# Mutations in a nanobody directed at a Vibrio OmpR/PhoB-type domain

The surface covered by the nanobody (VHH) lay across helices, strands and loops of an OmpR/PhoB-type domain-containing protein from Vibrio. It included the N-terminal segment, a nonpolar patch of valine, proline and isoleucine residues, and a neighboring pair of tyrosines, with charged side chains scattered among them.

Target sequence: MNNVLQKARTTDSTIRIGELNYNPFSRELSNSEGSVSLEQRNLDILELLLENVGIPQTSEDIIERIWDSKFVSKNVISNRISSLRATLRDLDQTNDPNKTLITYPKKGYYLNPESVSILDIKKKRLRQEKRKRKI

Starting binder sequence: QVKLQESGGGLVQPGESLTLSCAVSVRNISSLILGWYRQAPGKQREMVASIISNGETLYLDSVKGRFTVSRDNTKNTVKLQMNSLKPEDTAIYYCNAFDTGGDYIENYWGQGTQVTVSS

In silico complex, binder last:
Amino acid sequence: MNNVLQKARTTDSTIRIGELNYNPFSRELSNSEGSVSLEQRNLDILELLLENVGIPQTSEDIIERIWDSKFVSKNVISNRISSLRATLRDLDQTNDPNKTLITYPKKGYYLNPESVSILDIKKKRLRQEKRKRKI
Amino acid sequence: QVKLQESGGGLVQPGESLTLSCAVSVRNISSLILGWYRQAPGKQREMVASIISNGETLYLDSVKGRFTVSRDNTKNTVKLQMNSLKPEDTAIYYCNAFDTGGDYIENYWGQGTQVTVSS
């Protein structure tokens, strides 16, 4: 179970991807110089990949999850993956976006677990204690 | 909390084989993504092989067909069988565990084991 997005949301935490931060509440990517918002479908894809870190998602998986339709072509998915990589390249000059967001032939796309972590561990602990008190 | 210890590195000649082993100190290895990474001098660390919780394996393209990753959940070990070794495979090999099941999202790393394939 590699749902980094769910864990970050339940602990009110920011997700690190390479040298970038992703805030799952504001839905913004940031680095030391600023932040950007992605087009909504690209954000949806990024979040699906964050729900499945290290586990390839096929174009068909992405289409079924995000579009709820079978009329979207694989080329739409590959173009959006290229757009995500371009954003990673623009914001993270240190890491190769192809090593962060990986295409595995015949199995699909995934985020490299090496590149993904959750910040703010102390805030996570406090939120868990508050939730236990309310219940 | 997870400790990883690699073994099995060494010096070999081209075409020979090595088996790397990694002992993983954790209560439940079965939920982890386990893998092997390598780093040659002056290069960035790269994923060599990964085995996810359902047993599916992923490989760096240049090692496909030569390397095999496996896990033994009863012994809490992950292994890398390296066949047909080439000088380009010379690197420090690191065992890695990616854990999302605890209180944290963590990558755990071993200390590394040297593999040298003579030219």

All structures, and every gain, loss or lack of change in binding, were computed rather than measured. Residues are numbered sequentially along each chain, without an antibody numbering scheme.

## D103S and N107D

Together, D103S and N107D in the binder's CDR3 were predicted to strongly disfavor binding. Asp103 had made no steady contact, whereas Asn107 had hydrogen bonded to the backbone of target Pro113. The variant could not be placed reliably on the target. Aspartate lacks the amide donor of asparagine, which may explain the loss, but the two mutations were not separated. Neither was kept.

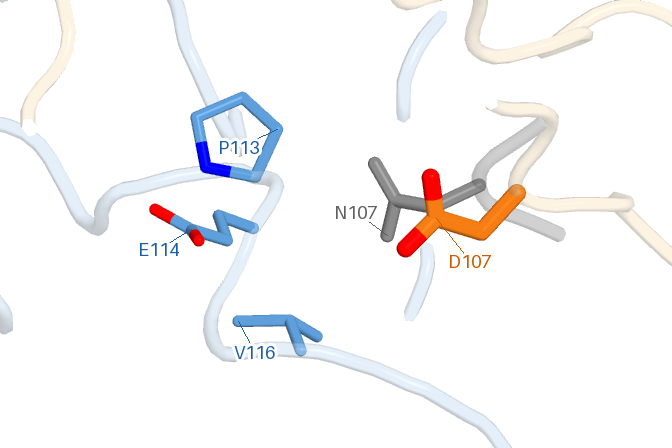
N107D is overlaid on the earlier pose near target Pro113, Glu114 and Val116, with the old side chain gray, the new one orange and target residues blue. In every panel, a dashed line is a polar contact in that particular model; only those that persist from model to model count as bonds in the text.

## F98S

Given F98S, the model predicted greatly diminished binding. Phe98 in CDR3 had rested against target Val53 and Pro113, and with serine no credible complex emerged. A small hydroxyl side chain probably could not cover this nonpolar patch, and the starting design was retained.

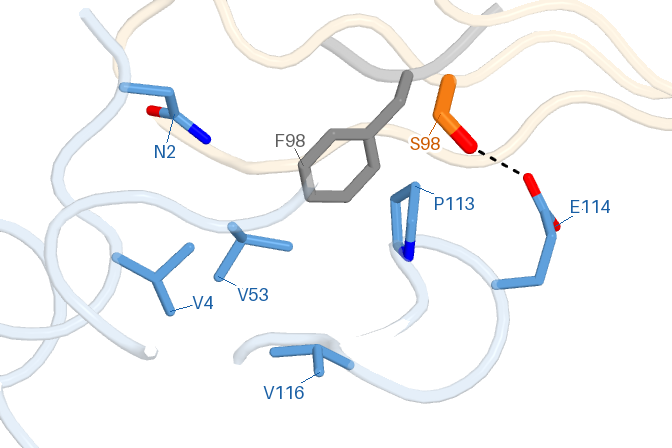
F98S is shown with target residues including Val4, Val53, Pro113 and Val116.

## F98L

With F98L in place, predicted binding fell sharply. Leucine preserved the hydrophobic character of the position facing target Val53 and Pro113, yet the binder's placement became uncertain. Hydrophobicity alone therefore seemed insufficient, and Phe98 stayed.

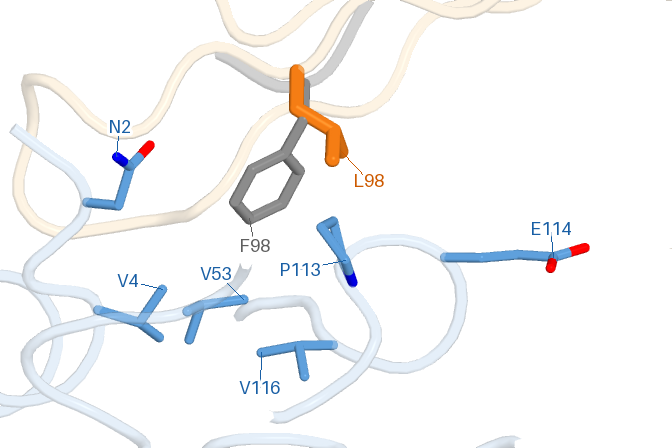
F98L is overlaid on the earlier pose beside target Val53, Pro113 and Val116.

## L58S

In this model, L58S appeared to leave the binder much worse at binding the target. Leu58 in CDR2 had nestled against target Pro56, Tyr104 and Tyr110, whose rings suit a branched aliphatic partner. The serine variant had no well-defined binding mode, presumably because that packing was lost, and it was dropped.

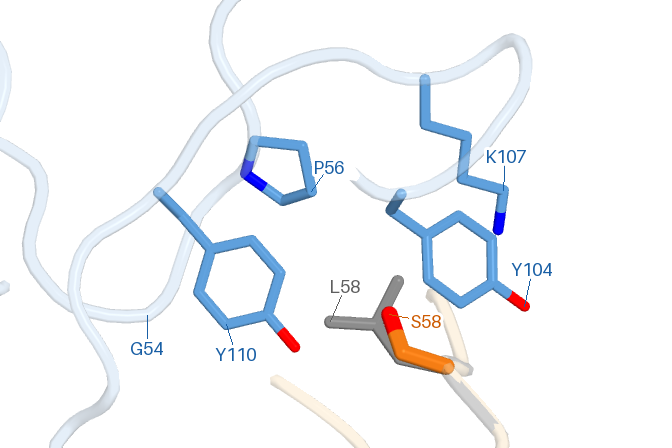
L58S is overlaid on the earlier pose beside target Pro56, Tyr104 and Tyr110.

## F98V

Relative to the best design so far, still the starting sequence, F98V made the modelled interaction far weaker. No dependable arrangement replaced the contacts of Phe98 with target Val53 and Pro113, and the mutation was rejected. Taken with serine and leucine, valine suggested that this site needed the reach and flat face of the aromatic ring.

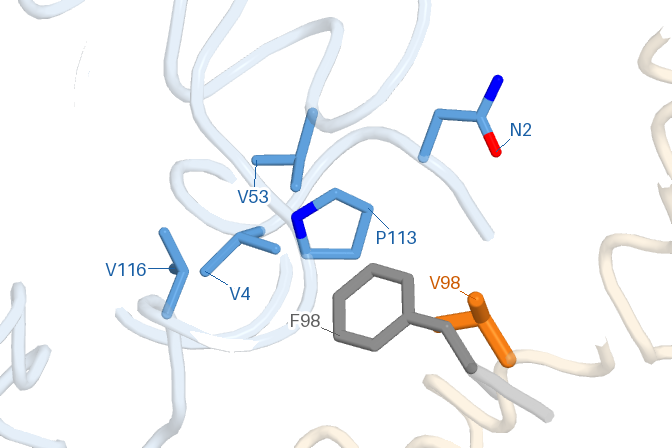
F98V is shown with target Asn2, Val4, Val53, Pro113 and Val116.

## D103P

Our calculations indicated that D103P favored complex formation. Neither aspartate nor proline at this CDR3 position touched the target steadily, but binder Phe98 gained a contact with target Val4. Proline restricts the backbone and may have held the loop in a suitable shape, although removal of the negative charge could also have mattered. This variant became the best design so far.

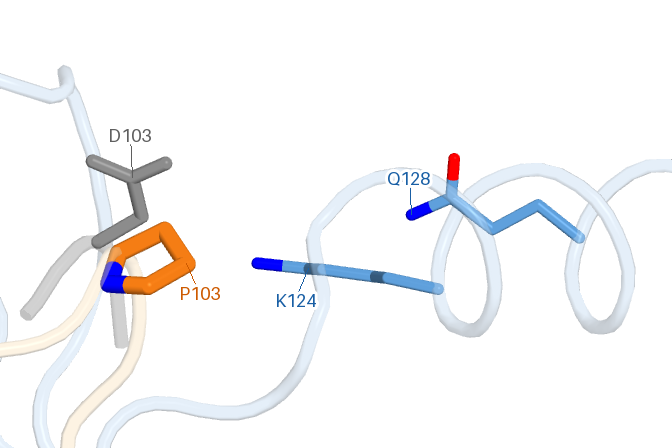
D103P is shown with target Lys124 and Gln128.

## T100I

Added to the D103P design, T100I in CDR3 was predicted to disfavor binding. Thr100 had hydrogen bonded to the backbone of target Met1 and lain against Asn2. Isoleucine gave up that bond, but touched target Asn2, Asn3, Val4 and Lys7 and made a backbone hydrogen bond to Lys7.

Elsewhere, binder Phe98 lost its contact with target Val4, and binder Ile105 and Asn107 lost hydrogen bonds to the backbones of target Ile118 and Val116, respectively. The added local packing seemed to come at the expense of the rest of the loop, and Thr100 was retained.

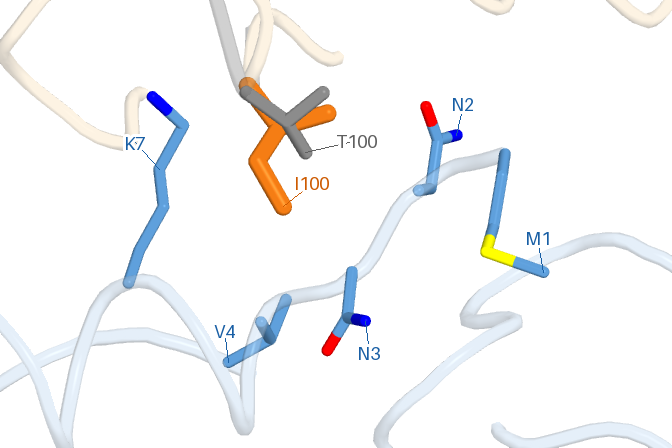
T100I is shown with target Met1, Asn2, Asn3, Val4 and Lys7.

## I105M

Given I105M, binding was expected to be severely diminished. Ile105 in CDR3 had fitted against target Val4, Lys7, Ser117 and Ile118, and formed a main-chain hydrogen bond with Ile118. The methionine variant yielded no trustworthy complex and was discarded. Side chains branched at the β-carbon favor an extended backbone, so the longer, unbranched methionine may have suited both the strand pairing and the available space less well.

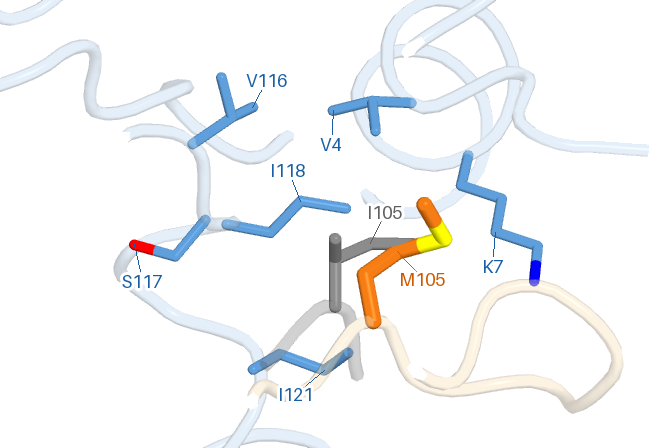
I105M is shown with target residues including Val4, Lys7, Ser117 and Ile118.

## S31T and T57P

With S31T and T57P in place, computed binding rose. Position 31 in CDR1 had no steady contact before or after. In CDR2, Thr57 had made a backbone hydrogen bond to target Lys107, whereas proline only grazed target Tyr104 and Lys107. Binder Thr100 gained a backbone hydrogen bond to target Lys7 and lost its bond to Met1, while binder Ile52 lost contact with target Ile55.

These exchanges did not clearly explain the improvement, and neither mutation could be credited alone. Both were carried forward with D103P.

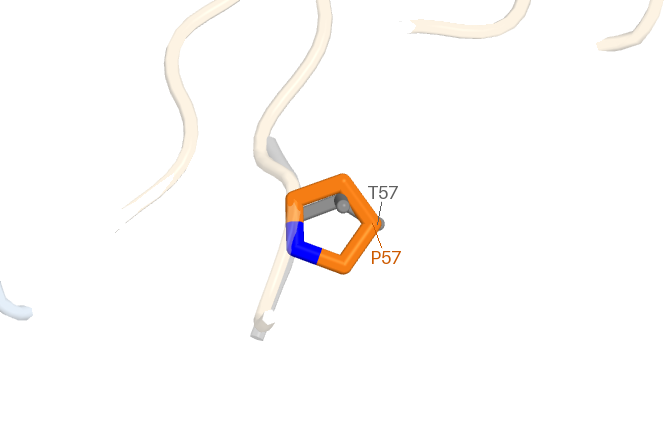
T57P is shown with no target residue close enough to be drawn.

## E56I

In this model, E56I left the binder far worse at binding the target. Glu56 in CDR2 had formed a salt bridge with target Lys107, which isoleucine cannot do, and the variant found no convincing position on the target. The charge pair was probably important, and the glutamate was kept.

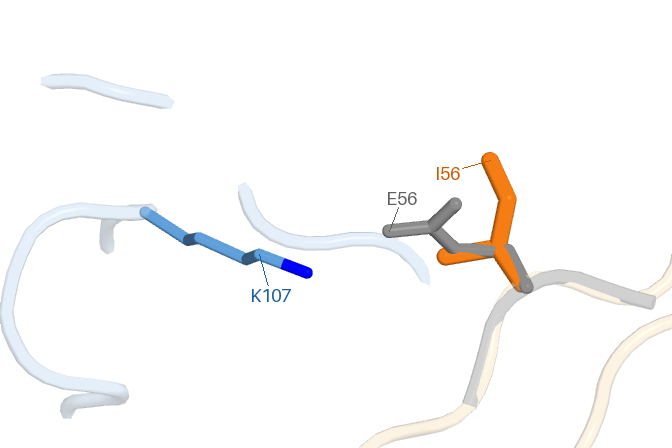
E56I is overlaid on the earlier pose beside target Lys107.

## I33R

Compared with the best design so far, I33R made the predicted interaction much weaker. Ile33 in CDR1 had sat against target Asn2 and Pro113, and with arginine the complex was poorly defined. A long, charged side chain was probably hard to accommodate beside the nonpolar patch also used by binder Phe98. The mutation was not adopted.

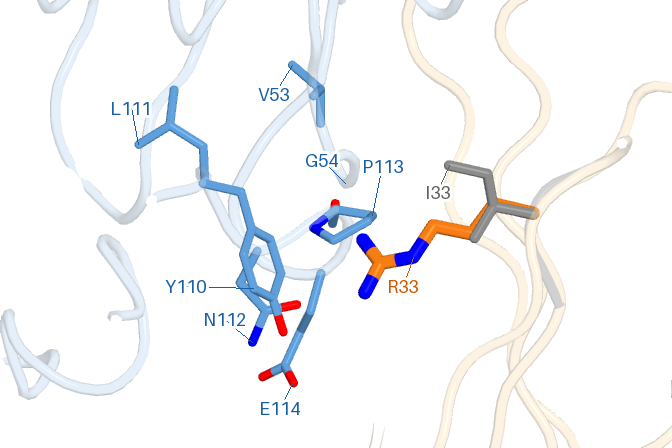
I33R is overlaid on the earlier pose near target Val53, Gly54, Asn112 and Pro113.

## P57R and P103G

Our calculations indicated that P57R with P103G strongly disfavored complex formation. Arg57 only brushed target Tyr104 and Lys107, as proline had, and Gly103 lacked the marginal contact of Pro103 with target Lys7. Binder Ile52 regained its contact with target Ile55 and binder Thr100 its bond to target Met1, but binder Phe98 lost contact with target Val116.

These modest shifts hardly accounted for so large a decline. Replacing both prolines may have loosened CDR2 and CDR3, although the share of each mutation was unknown. Both prolines were retained.

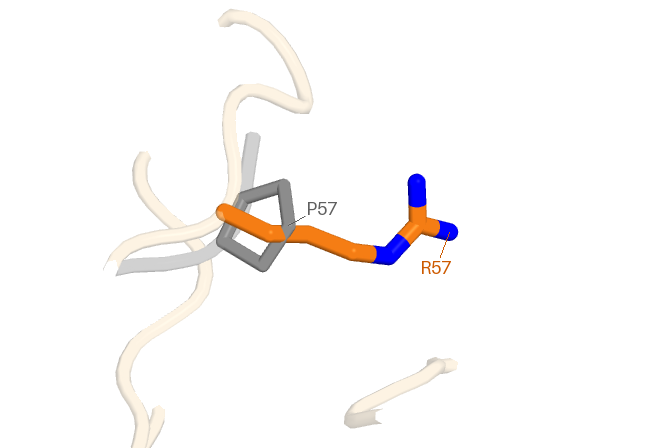
P57R is shown without target residues, none being near enough to draw.

## I105V

I105V in the binder's CDR3 was predicted to strongly favor binding. Like isoleucine, valine lay against target Val4, Lys7, Ser117 and Ile118 and kept the main-chain hydrogen bond with Ile118, so the contacts did not explain the gain. Valine retains β-branching with one carbon fewer, and the contrast with methionine suggested a tight site that preferred a compact residue. This variant became the best design so far.

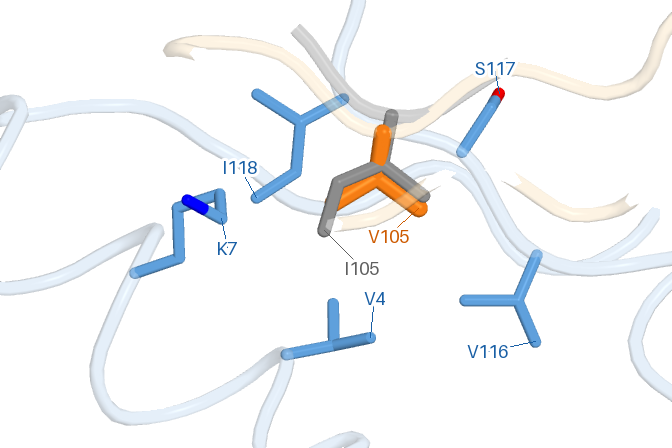
I105V is shown with target Val4, Lys7, Val116, Ser117 and Ile118.

## V105F and N107V

Given V105F and N107V, the model predicted greatly diminished binding. Val105 had occupied the site beside target Val4 and Ile118, while Asn107 had hydrogen bonded to the backbones of target Pro113 and Val116 and touched Glu114. No reliable bound structure was obtained. Phenylalanine may have crowded its site, and valine cannot make the amide's hydrogen bonds, so either or both could have been responsible. Neither was kept.

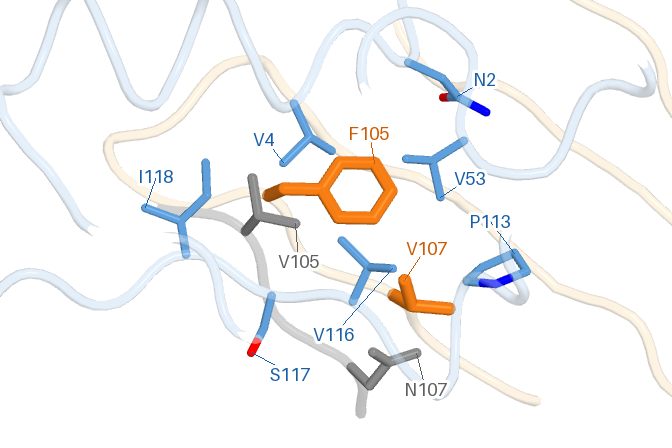
V105F and N107V are shown with target residues including Val4, Pro113, Val116 and Ile118.

## Y104F

With Y104F in the binder's CDR3, predicted binding stayed about level. Both rings lay against target Leu119 and Asp120, suggesting that the hydroxyl contributed little. Framework Lys64 lost its contact with the target's own Tyr104, without evident cost. The binder's tyrosine was retained.

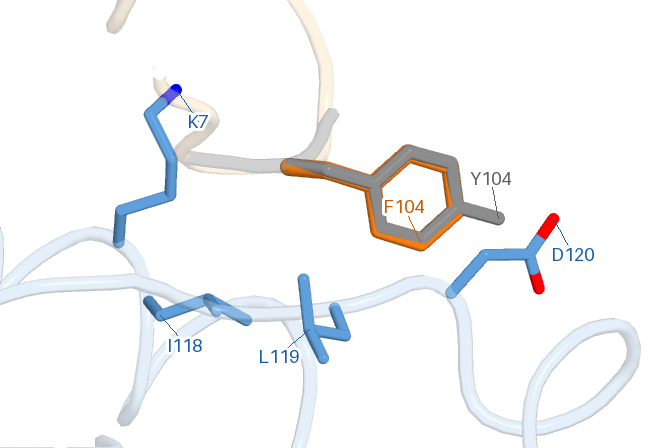
Binder Y104F is shown with target Lys7, Ile118, Leu119 and Asp120.

## The final design and the preferences of the target

The best design overall combined S31T, T57P, D103P and I105V. It was predicted to bind far better than the starting design, and its interface was modelled with confidence.

Final binder sequence: QVKLQESGGGLVQPGESLTLSCAVSVRNISTLILGWYRQAPGKQREMVASIISNGEPLYLDSVKGRFTVSRDNTKNTVKLQMNSLKPEDTAIYYCNAFDTGGPYVENYWGQGTQVTVSS

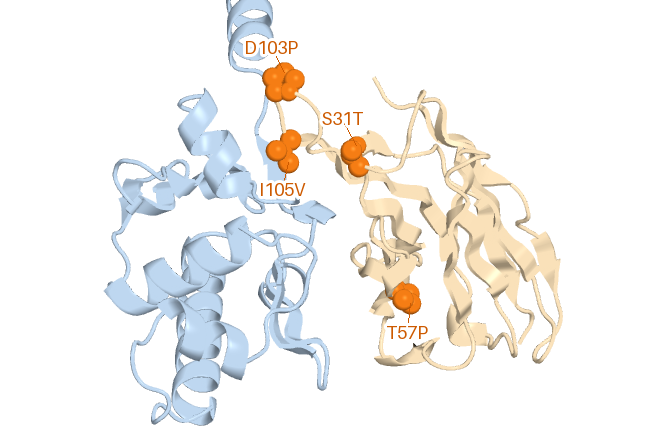
The whole final complex is shown with the target pale blue, the binder pale orange and the side chains that differ from the start as orange spheres.

The predictions favored a binder with closely fitted nonpolar anchors: phenylalanine at 98 against target Val53, Pro113 and Val116, leucine at 58 against target Pro56, Tyr104 and Tyr110, and isoleucine at 33 beside target Asn2 and Pro113. At binder position 105 they preferred a compact, β-branched valine paired with the backbone of target Ile118.

Around these anchors, they favored binder Glu56 opposite target Lys107, threonine over isoleucine at 100, and probably the amide of Asn107, which was changed only in double mutants. Proline was preferred at 103, and Pro57 was favored in combination with Thr31, although all three had little or no contact with the target. Binder position 104 accepted either tyrosine or phenylalanine. Framework Tyr37, Arg45 and Trp109 met target Glu114 but were not tested.

The predictions argued against shrinking the binder's side chain at 98, placing a small polar residue at 58, introducing a bulky charge at 33, lengthening residue 105, removing the charge at 56, or replacing both loop prolines with more flexible residues.